Changing a nanobody against a Streptomyces acyl carrier protein

The target was an acyl carrier protein from Streptomyces, possibly one domain of it: MSIPPEYLPDSIDQVDPAAVLAMVSEVLGIDVPVDGTFIGHGGDSFNAVVLIFRIHEAWGVEMDLLTVLNSTPNGIIQALNAALAEIQR

The starting nanobody, numbered sequentially along its chain, was: QVQLVESGGGSVQAGGSLRLSCAASGYTIIGKQMAWFRQAPGKGDERVAVIIPAFDVANYADSVKGRFTISQDNAKNTVYLQMNSLKPEDTALYYCASGPVGFDNPDDYNWGQGTQVTVSS

Computed backbone of the complex, before any changes:
């Protein structure tokens, strides 16, 4: 089941997936595909913390370190969107 | 006024140890990336260690891995560099620096004045 884009609220709790992917790629210094985990692409705890800080600056969300390390870029996007929805509740 | 003050430099024989301190004032280190750089004759600047105090995560240059340890004491707003098994090649002016997390541009950093470390054989 999916929600069509026109039903999402304007005070959007969804980020641009391309912005998140670009941010992950910049932190890791590679062109990161959407598959594979952060740690699987060579990310370490230091890189993950850098990403956590950039996400916080961009969207005001504090991501969990283990979530970042063990997630694909799409998983990071989904966790970020879920956290934004919680803040705006 | 933002300031970083290094201390703990000096002369030591090869194989010895020194501990450098960097006390920050004018801001808290918890939101920053803190680093130690060194400038040795003929080698240019080298970032030897970096820490993000909020998460206590650190990275090191290959030249010092296993010998140097960066650490922090947030209550004292201070970072340290424990330098063990020192070699003559470690002789340098050591600088403390702070900047935004994930940024390596020297223009984004606040710099200390440096402390000299001299390792004699």
């Amino acid at each position: 089941m999916s929600i069509p884009p026109e039903y999402l609220p304007d005070s959007i709790d969804q980020v641009d997936p391309a912005a998140v992917l670009a941010m992950v790629s910049e932190v890791l210094g590679i062109d990161v595909p959407v598959d594979g985990t952060f740690i699987g692409h060579g990310g370490d705890s230091f890189n993950a913390v850098v990403l956590i800080f950039r996400i916080h600056e961009a969207w005001g969300v504090e991501m969990d370190l283990l979530t970042v390390l063990n997630s694909t870029p799409n998983g990071i996007i989904q966790a970020l969107n879920a956290a934004l929805a919680e803040i705006q509740r | 006024q933002v300031q970083l003050v290094e201390s703990g430099g000096g002369s030591v024989q090869a194989g010895g140890s020194l501990r450098l301190s960097c006390a920050a004032s004018g801001y808290t280190i918890i939101g920053k990336q803190m680093a130690w750089f060194r400038q040795a004759p003929g080698k240019g600047d080298e970032r030897v260690a970096v820490i993000i105090p909020a998460f206590d995560v650190a990275n090191y240059a290959d030249s010092v891995k296993g010998r140097f340890t960066i650490s922090q004491d947030n209550a004292k707003n201070t970072v340290y560099l424990q330098m063990n098994s020192l070699k003559p090649e470690d002789t340098a002016l050591y600088y403390c620096a702070s900047g935004p997390v994930g940024f390596d541009n020297p223009d984004d950093y606040n710099w200390g004045q440096g402390t000299q470390v001299t390792v004699s054989s």

Every structure and binding outcome here was predicted by computation, and nothing was measured.

Trial 1 made V57I, V101I and F103L in the starting design, and the modelled interface deteriorated. The new isoleucines kept the partners of the valines: the target's S45, F46 and V49 for position 57 in CDR2, and its V50 and F53 for position 101 in CDR3. L103 lost a faint touch on the target's R54, and the binder's I52 came away from the target's F53. The extra bulk may have disturbed the fit, but no single change could be blamed.

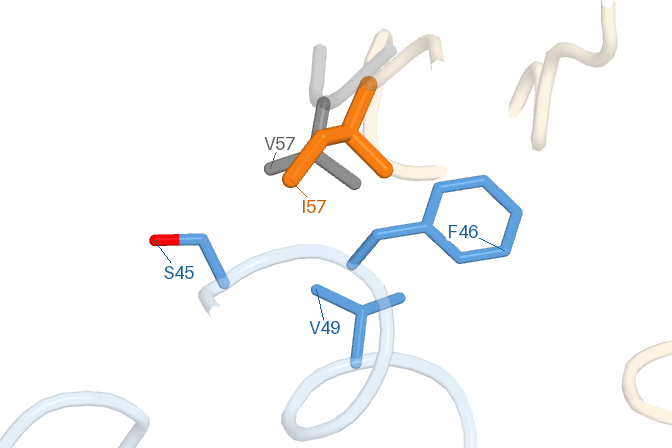
V57I beside the target's S45, F46 and V49, with the old side chain gray, the new one orange and target residues blue. Dashes in these pictures mark polar contacts in a single prediction; the text counts only contacts that most of the models share.

Trial 2 tried N59L alone, which left the design far less likely to bind, by the model. The binder's N59, in CDR2, had rested against the target's F46, and with leucine the complex could not be placed with confidence. Leucine is similar in size but cannot form side-chain hydrogen bonds, so the amide probably mattered, even beside an aromatic ring.

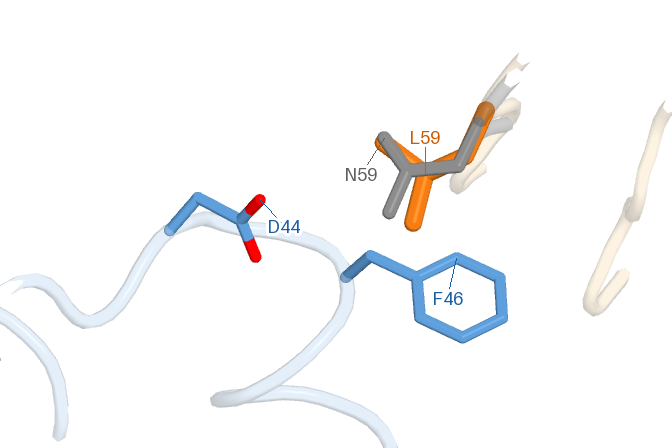
N59L, laid onto the earlier design's pose, with the target's D44 and F46.

Trial 3 brought G31N and K32L into CDR1, and the modelled interface improved. Glycine had only brushed the target's F53, whereas asparagine had a side chain to lay against the ring. Position 32 made no lasting contact as either lysine or leucine, and the binder's Q33 now met the target's F46. Fuller coverage of these rings was a plausible cause, though the changes were not tested apart. Both entered the running best.

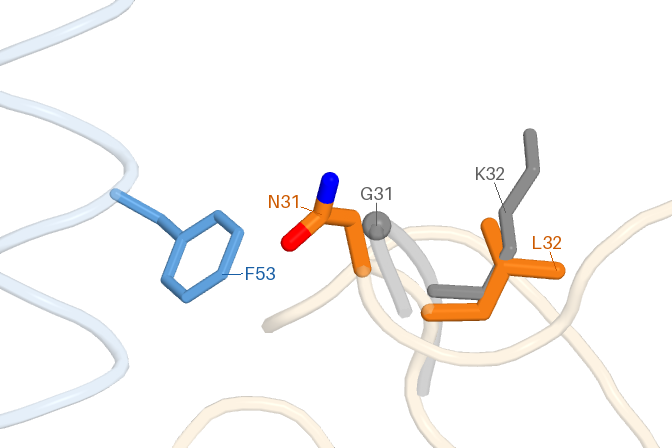
G31N and K32L with the target's F53.

Trial 4 combined F55Y, V57Y and A58Y in CDR2, and the modelled interface deteriorated sharply. The binder's F55 had lain on the target's V49, I52 and F53, its V57 on the target's S45, F46 and V49, and its A58 had grazed F46. No reliable arrangement emerged with the tyrosines. Larger rings and new hydroxyl groups may have been too much for this mostly nonpolar surface.

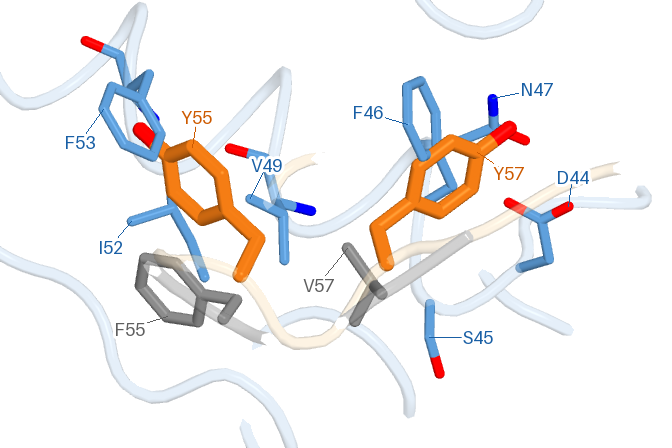
F55Y and V57Y, laid onto the earlier design's pose, with target residues including F46, V49, I52 and F53.

With I51V, I52L and N59T, trial 5 produced a design that the model judged much less likely to bind. In the running best, the binder's I51 had hardly reached the target's F46, but its I52 spanned F46, V49 and F53, and its N59 both touched F46 and hydrogen-bonded to the target's D44. The variant had no dependable docking position. Leucine branches differently from isoleucine, and threonine has less reach than asparagine, so either could have spoiled the fit.

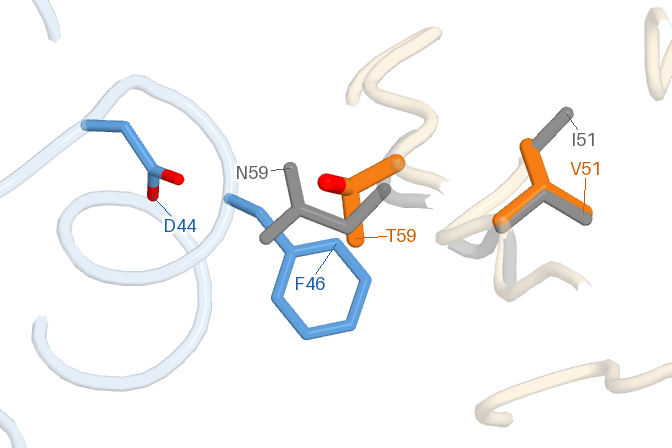
N59T and I51V, laid onto the earlier design's pose, with the target's D44 and F46.

Trial 6 changed a single CDR1 residue, Q33V, and the modelled interface deteriorated severely. The glutamine had leaned on the target's F46, and without it the placement of the binder became uncertain. Valine is shorter and branches close to the backbone, so it may have fallen short of the ring or altered the neighbouring loops. Being more hydrophobic was evidently not enough.

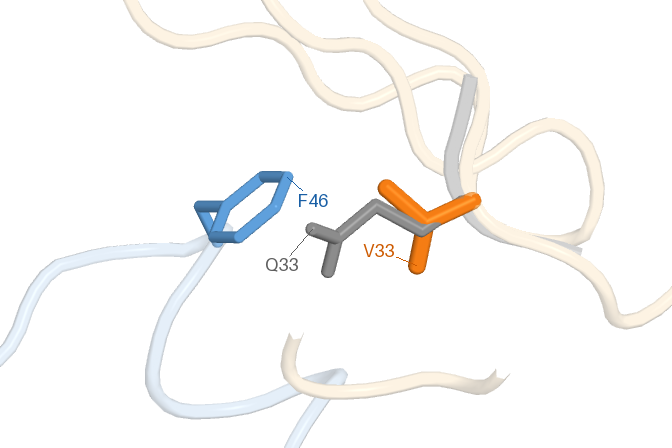
Q33V, laid onto the earlier design's pose, with the target's F46.

In trial 7, A54R in CDR2 made binding more likely, by the model. Alanine had scarcely met the target's F53. Arginine lay against that ring and formed a salt bridge with the target's E62, in a loop. Its shape seemed to suit both jobs, with a hydrocarbon stem for the aromatic surface and a positive tip for the carboxylate. The change joined the running best.

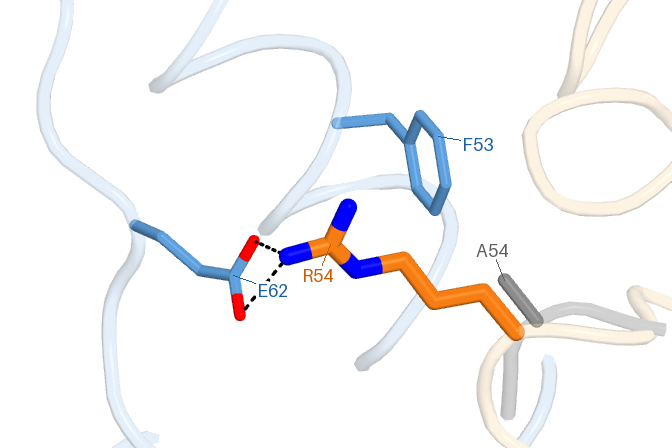
A54R with the target's F53 and E62.

Trial 8 paired F55L with N59L, and the predicted chance of binding fell steeply. The binder's F55 had covered the target's V49 and F53, and its N59 had sat against F46, but the variant found no convincing position. Since N59L alone had done comparable damage in trial 2, this result said little about leucine at position 55.

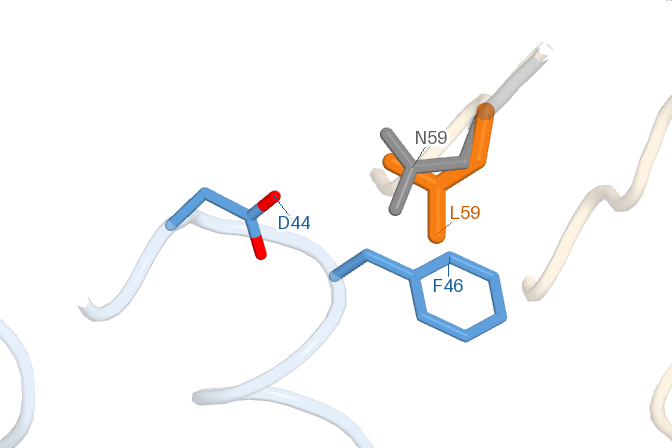
N59L, laid onto the earlier design's pose, with the target's D44 and F46.

Trial 9 tested V50L in the binder's CDR2, and the modelled interface deteriorated. Valine and leucine both contacted the target's F46, so the contacts did not explain the difference. One possibility was that the space beside the ring fitted the shape of valine more closely.

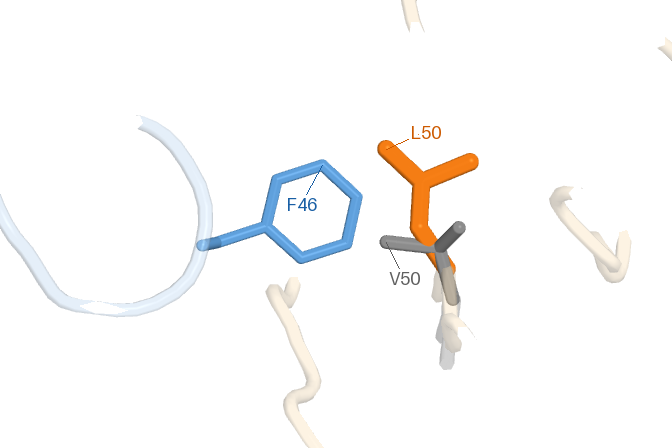
The binder's V50L with the target's F46.

Trial 10 introduced I51T and G102N, giving a design less likely to bind, by the model. Position 51 stayed at the fringe of the target's F46. In CDR3, G102 had by now only skimmed the target's V50 and R54, whereas N102 lay against the target's F53 and R54, with a backbone hydrogen bond to that arginine and a hydrogen bond to the target's E57. However, the binder's I52 lost F53, and the binder's R54 lost its salt bridge to the target's E62. These losses may have outweighed the gains, and either change could have caused them.

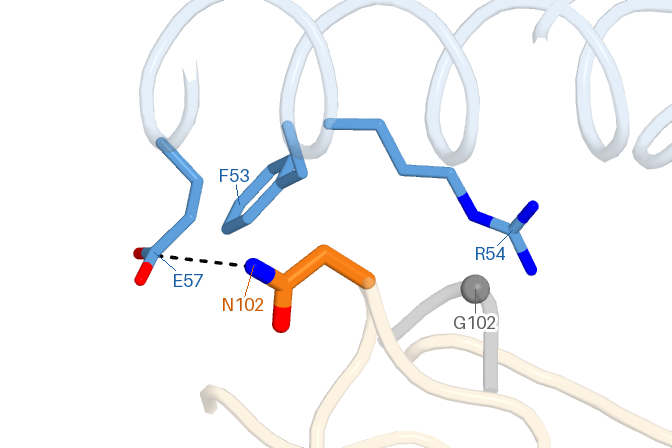
G102N, with the old binder laid onto the new pose, beside the target's F53, R54 and E57.

Trial 11 made R54K in the binder, and the modelled interface was essentially unchanged. Lysine reproduced both the contact with the target's F53 and the salt bridge to its E62. This suggested that a long, positively charged side chain was what counted, more than arginine in particular. The running best kept arginine.

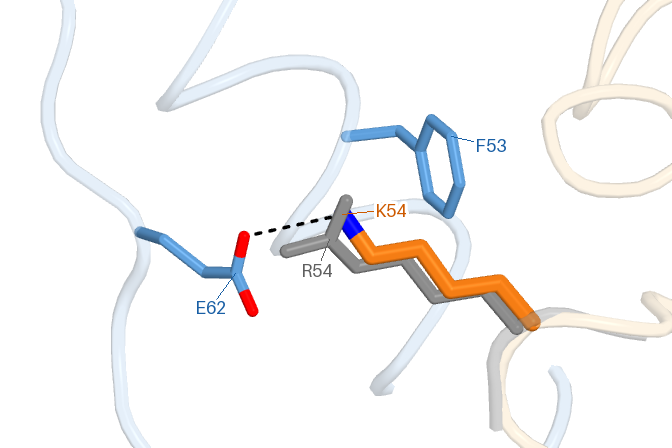
The binder's R54K with the target's F53 and E62.

In trial 12 the binder received N31Y, R54I and V57N, and it became far less likely to bind, by the model. Beforehand, its N31 had only lightly touched the target's F53, its R54 had engaged F53 and E62, and its V57 had rested on S45, F46 and V49. Afterwards no trustworthy complex was predicted. Isoleucine could not keep the salt bridge, asparagine put a polar group on a largely nonpolar patch, and tyrosine added bulk, so any of them might have contributed.

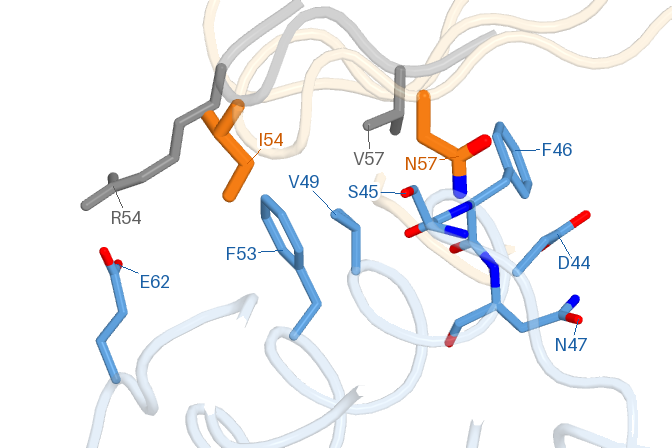
V57N and R54I in the binder, laid onto the earlier design's pose, with target residues including F46, V49, F53 and E62.

Trial 13 made G102E on its own, and the modelled interface improved. Where glycine had made only glancing contact, glutamate settled against the target's F53 and R54 and formed a backbone hydrogen bond to that arginine. The binder's F103 also came to rest on the target's R54, while its Q33 left F46. The added packing apparently outweighed both that loss and the nearby like charge of the target's E57. Asparagine had made similar contacts in trial 10, but alongside I51T and with the salt bridge to E62 lost. G102E was carried into the running best.

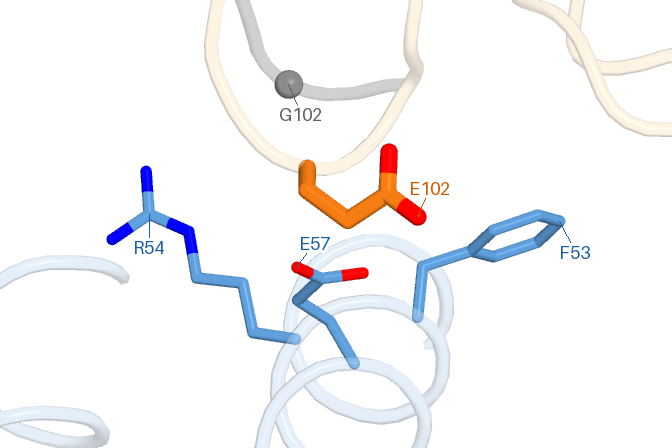
G102E, with the old binder laid onto the new pose, beside the target's F53, R54 and E57.

Trial 14 combined D56G in CDR2 with P100K and P106R in CDR3, and binding became more likely, by the model. None of these positions had a steady contact with the target before or after, so the contacts offered no explanation. The changes made the binder more positive, which might suit an acidic target, and removing prolines or adding glycine could have let the loops settle differently. All were kept in the running best.

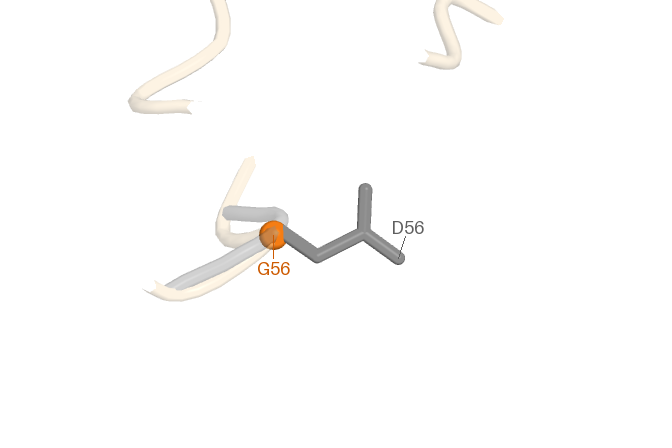
D56G, with no target residue close enough to be drawn.

Trial 15 tried V57L, N59Y and F103W, and the modelled interface deteriorated greatly. The binder's V57 had fitted against the target's S45, F46 and V49, its N59 had touched F46 while hydrogen-bonding to D44, and its F103 had lain on the target's R54. With every one enlarged, the model could not dock the binder reliably. Crowding was a possible cause, as was the loss of N59, a feature shared with trials 2, 5 and 8.

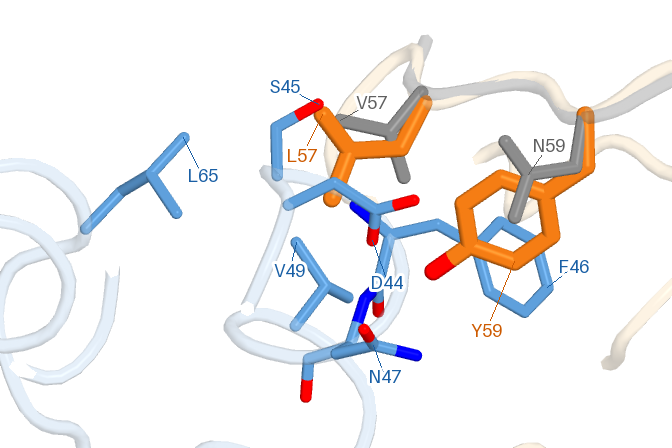
V57L and N59Y, laid onto the earlier design's pose, with target residues including D44, S45, F46 and V49.

For trial 16 the binder carried V50T, I52V and A58L, and the model rated it less likely to bind. T50 still met the target's F46, and V52 still reached F46, V49 and F53. L58 gave up the slight touch that alanine had made on F46, and the binder's V101 gained the target's V49. Such similar contacts did not account for the decline, although a hydroxyl at position 50 and a smaller side chain at 52 may have made the hydrophobic packing less complete.

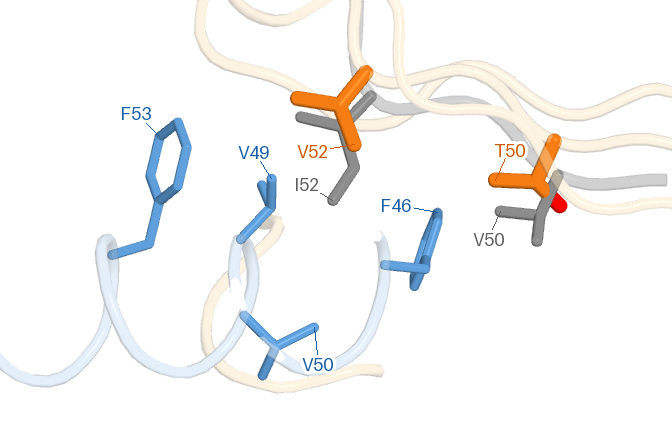
The binder's I52V and V50T with the target's F46, V49, V50 and F53.

Trial 17 made F55Y and V101F, and the modelled interface deteriorated by a wide margin. The binder's F55 had nestled against the target's V49, I52 and F53, and its V101 against the target's V50 and F53. The variant's position on the target was left unresolved. A hydroxyl at 55 or a large ring at 101 may have disrupted the packing around F53. F55Y had also been part of the steep decline in trial 4, but was never tried alone.

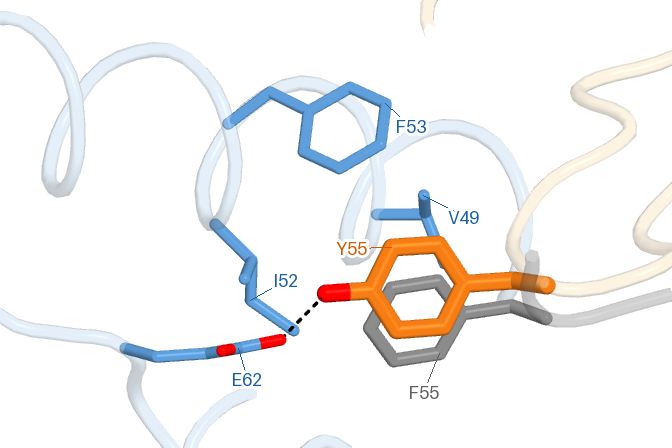
F55Y with the target's V49, I52, F53 and E62.

The best design overall came from trial 14 and carried G31N, K32L, A54R, D56G, P100K, G102E and P106R. By the model, it was far more likely to bind than the starting nanobody, and its interface was predicted with confidence. Its sequence was: QVQLVESGGGSVQAGGSLRLSCAASGYTIINLQMAWFRQAPGKGDERVAVIIPRFGVANYADSVKGRFTISQDNAKNTVYLQMNSLKPEDTALYYCASGKVEFDNRDDYNWGQGTQVTVSS

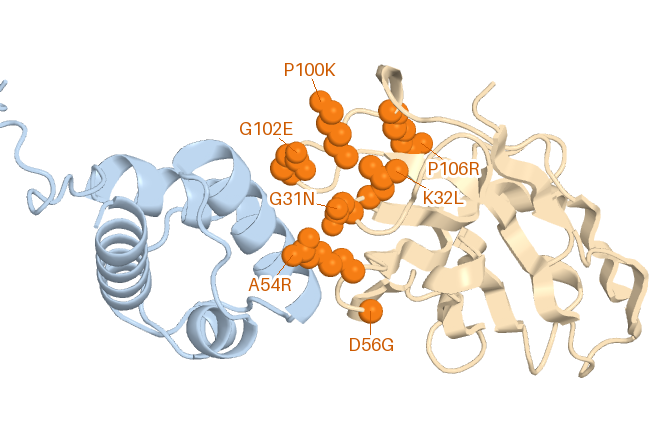
The whole final complex, with the target pale blue, the binder pale orange and side chains that differ from the start as orange spheres.

The predictions favored a binder that closely covered the target's helical, hydrophobic patch of F46, V49, V50, I52 and F53. On the binder, that job fell to the compact aliphatic residues V50, I52, V57 and V101 and the ring of F55. Every variant that altered one of them fared worse, although only V50L was tested singly. At the target's F46, the model also favored keeping the binder's amides: Q33, and N59, which could hydrogen-bond to the target's D44.

The predicted gains came around that core. Binder position 54 suited a long positive side chain, arginine or lysine, that could cross the target's F53 and reach E62. Position 102 did better with glutamate than with glycine, lying on the target's F53 and R54 with the binder's F103 alongside. Asparagine at 31 and the more positive loops were favored only as parts of combined changes. The predictions argued against enlarging the core side chains or making them polar, replacing N59, shortening Q33 to valine, and gaining new contacts at the expense of the existing hold on the target's F53 and E62.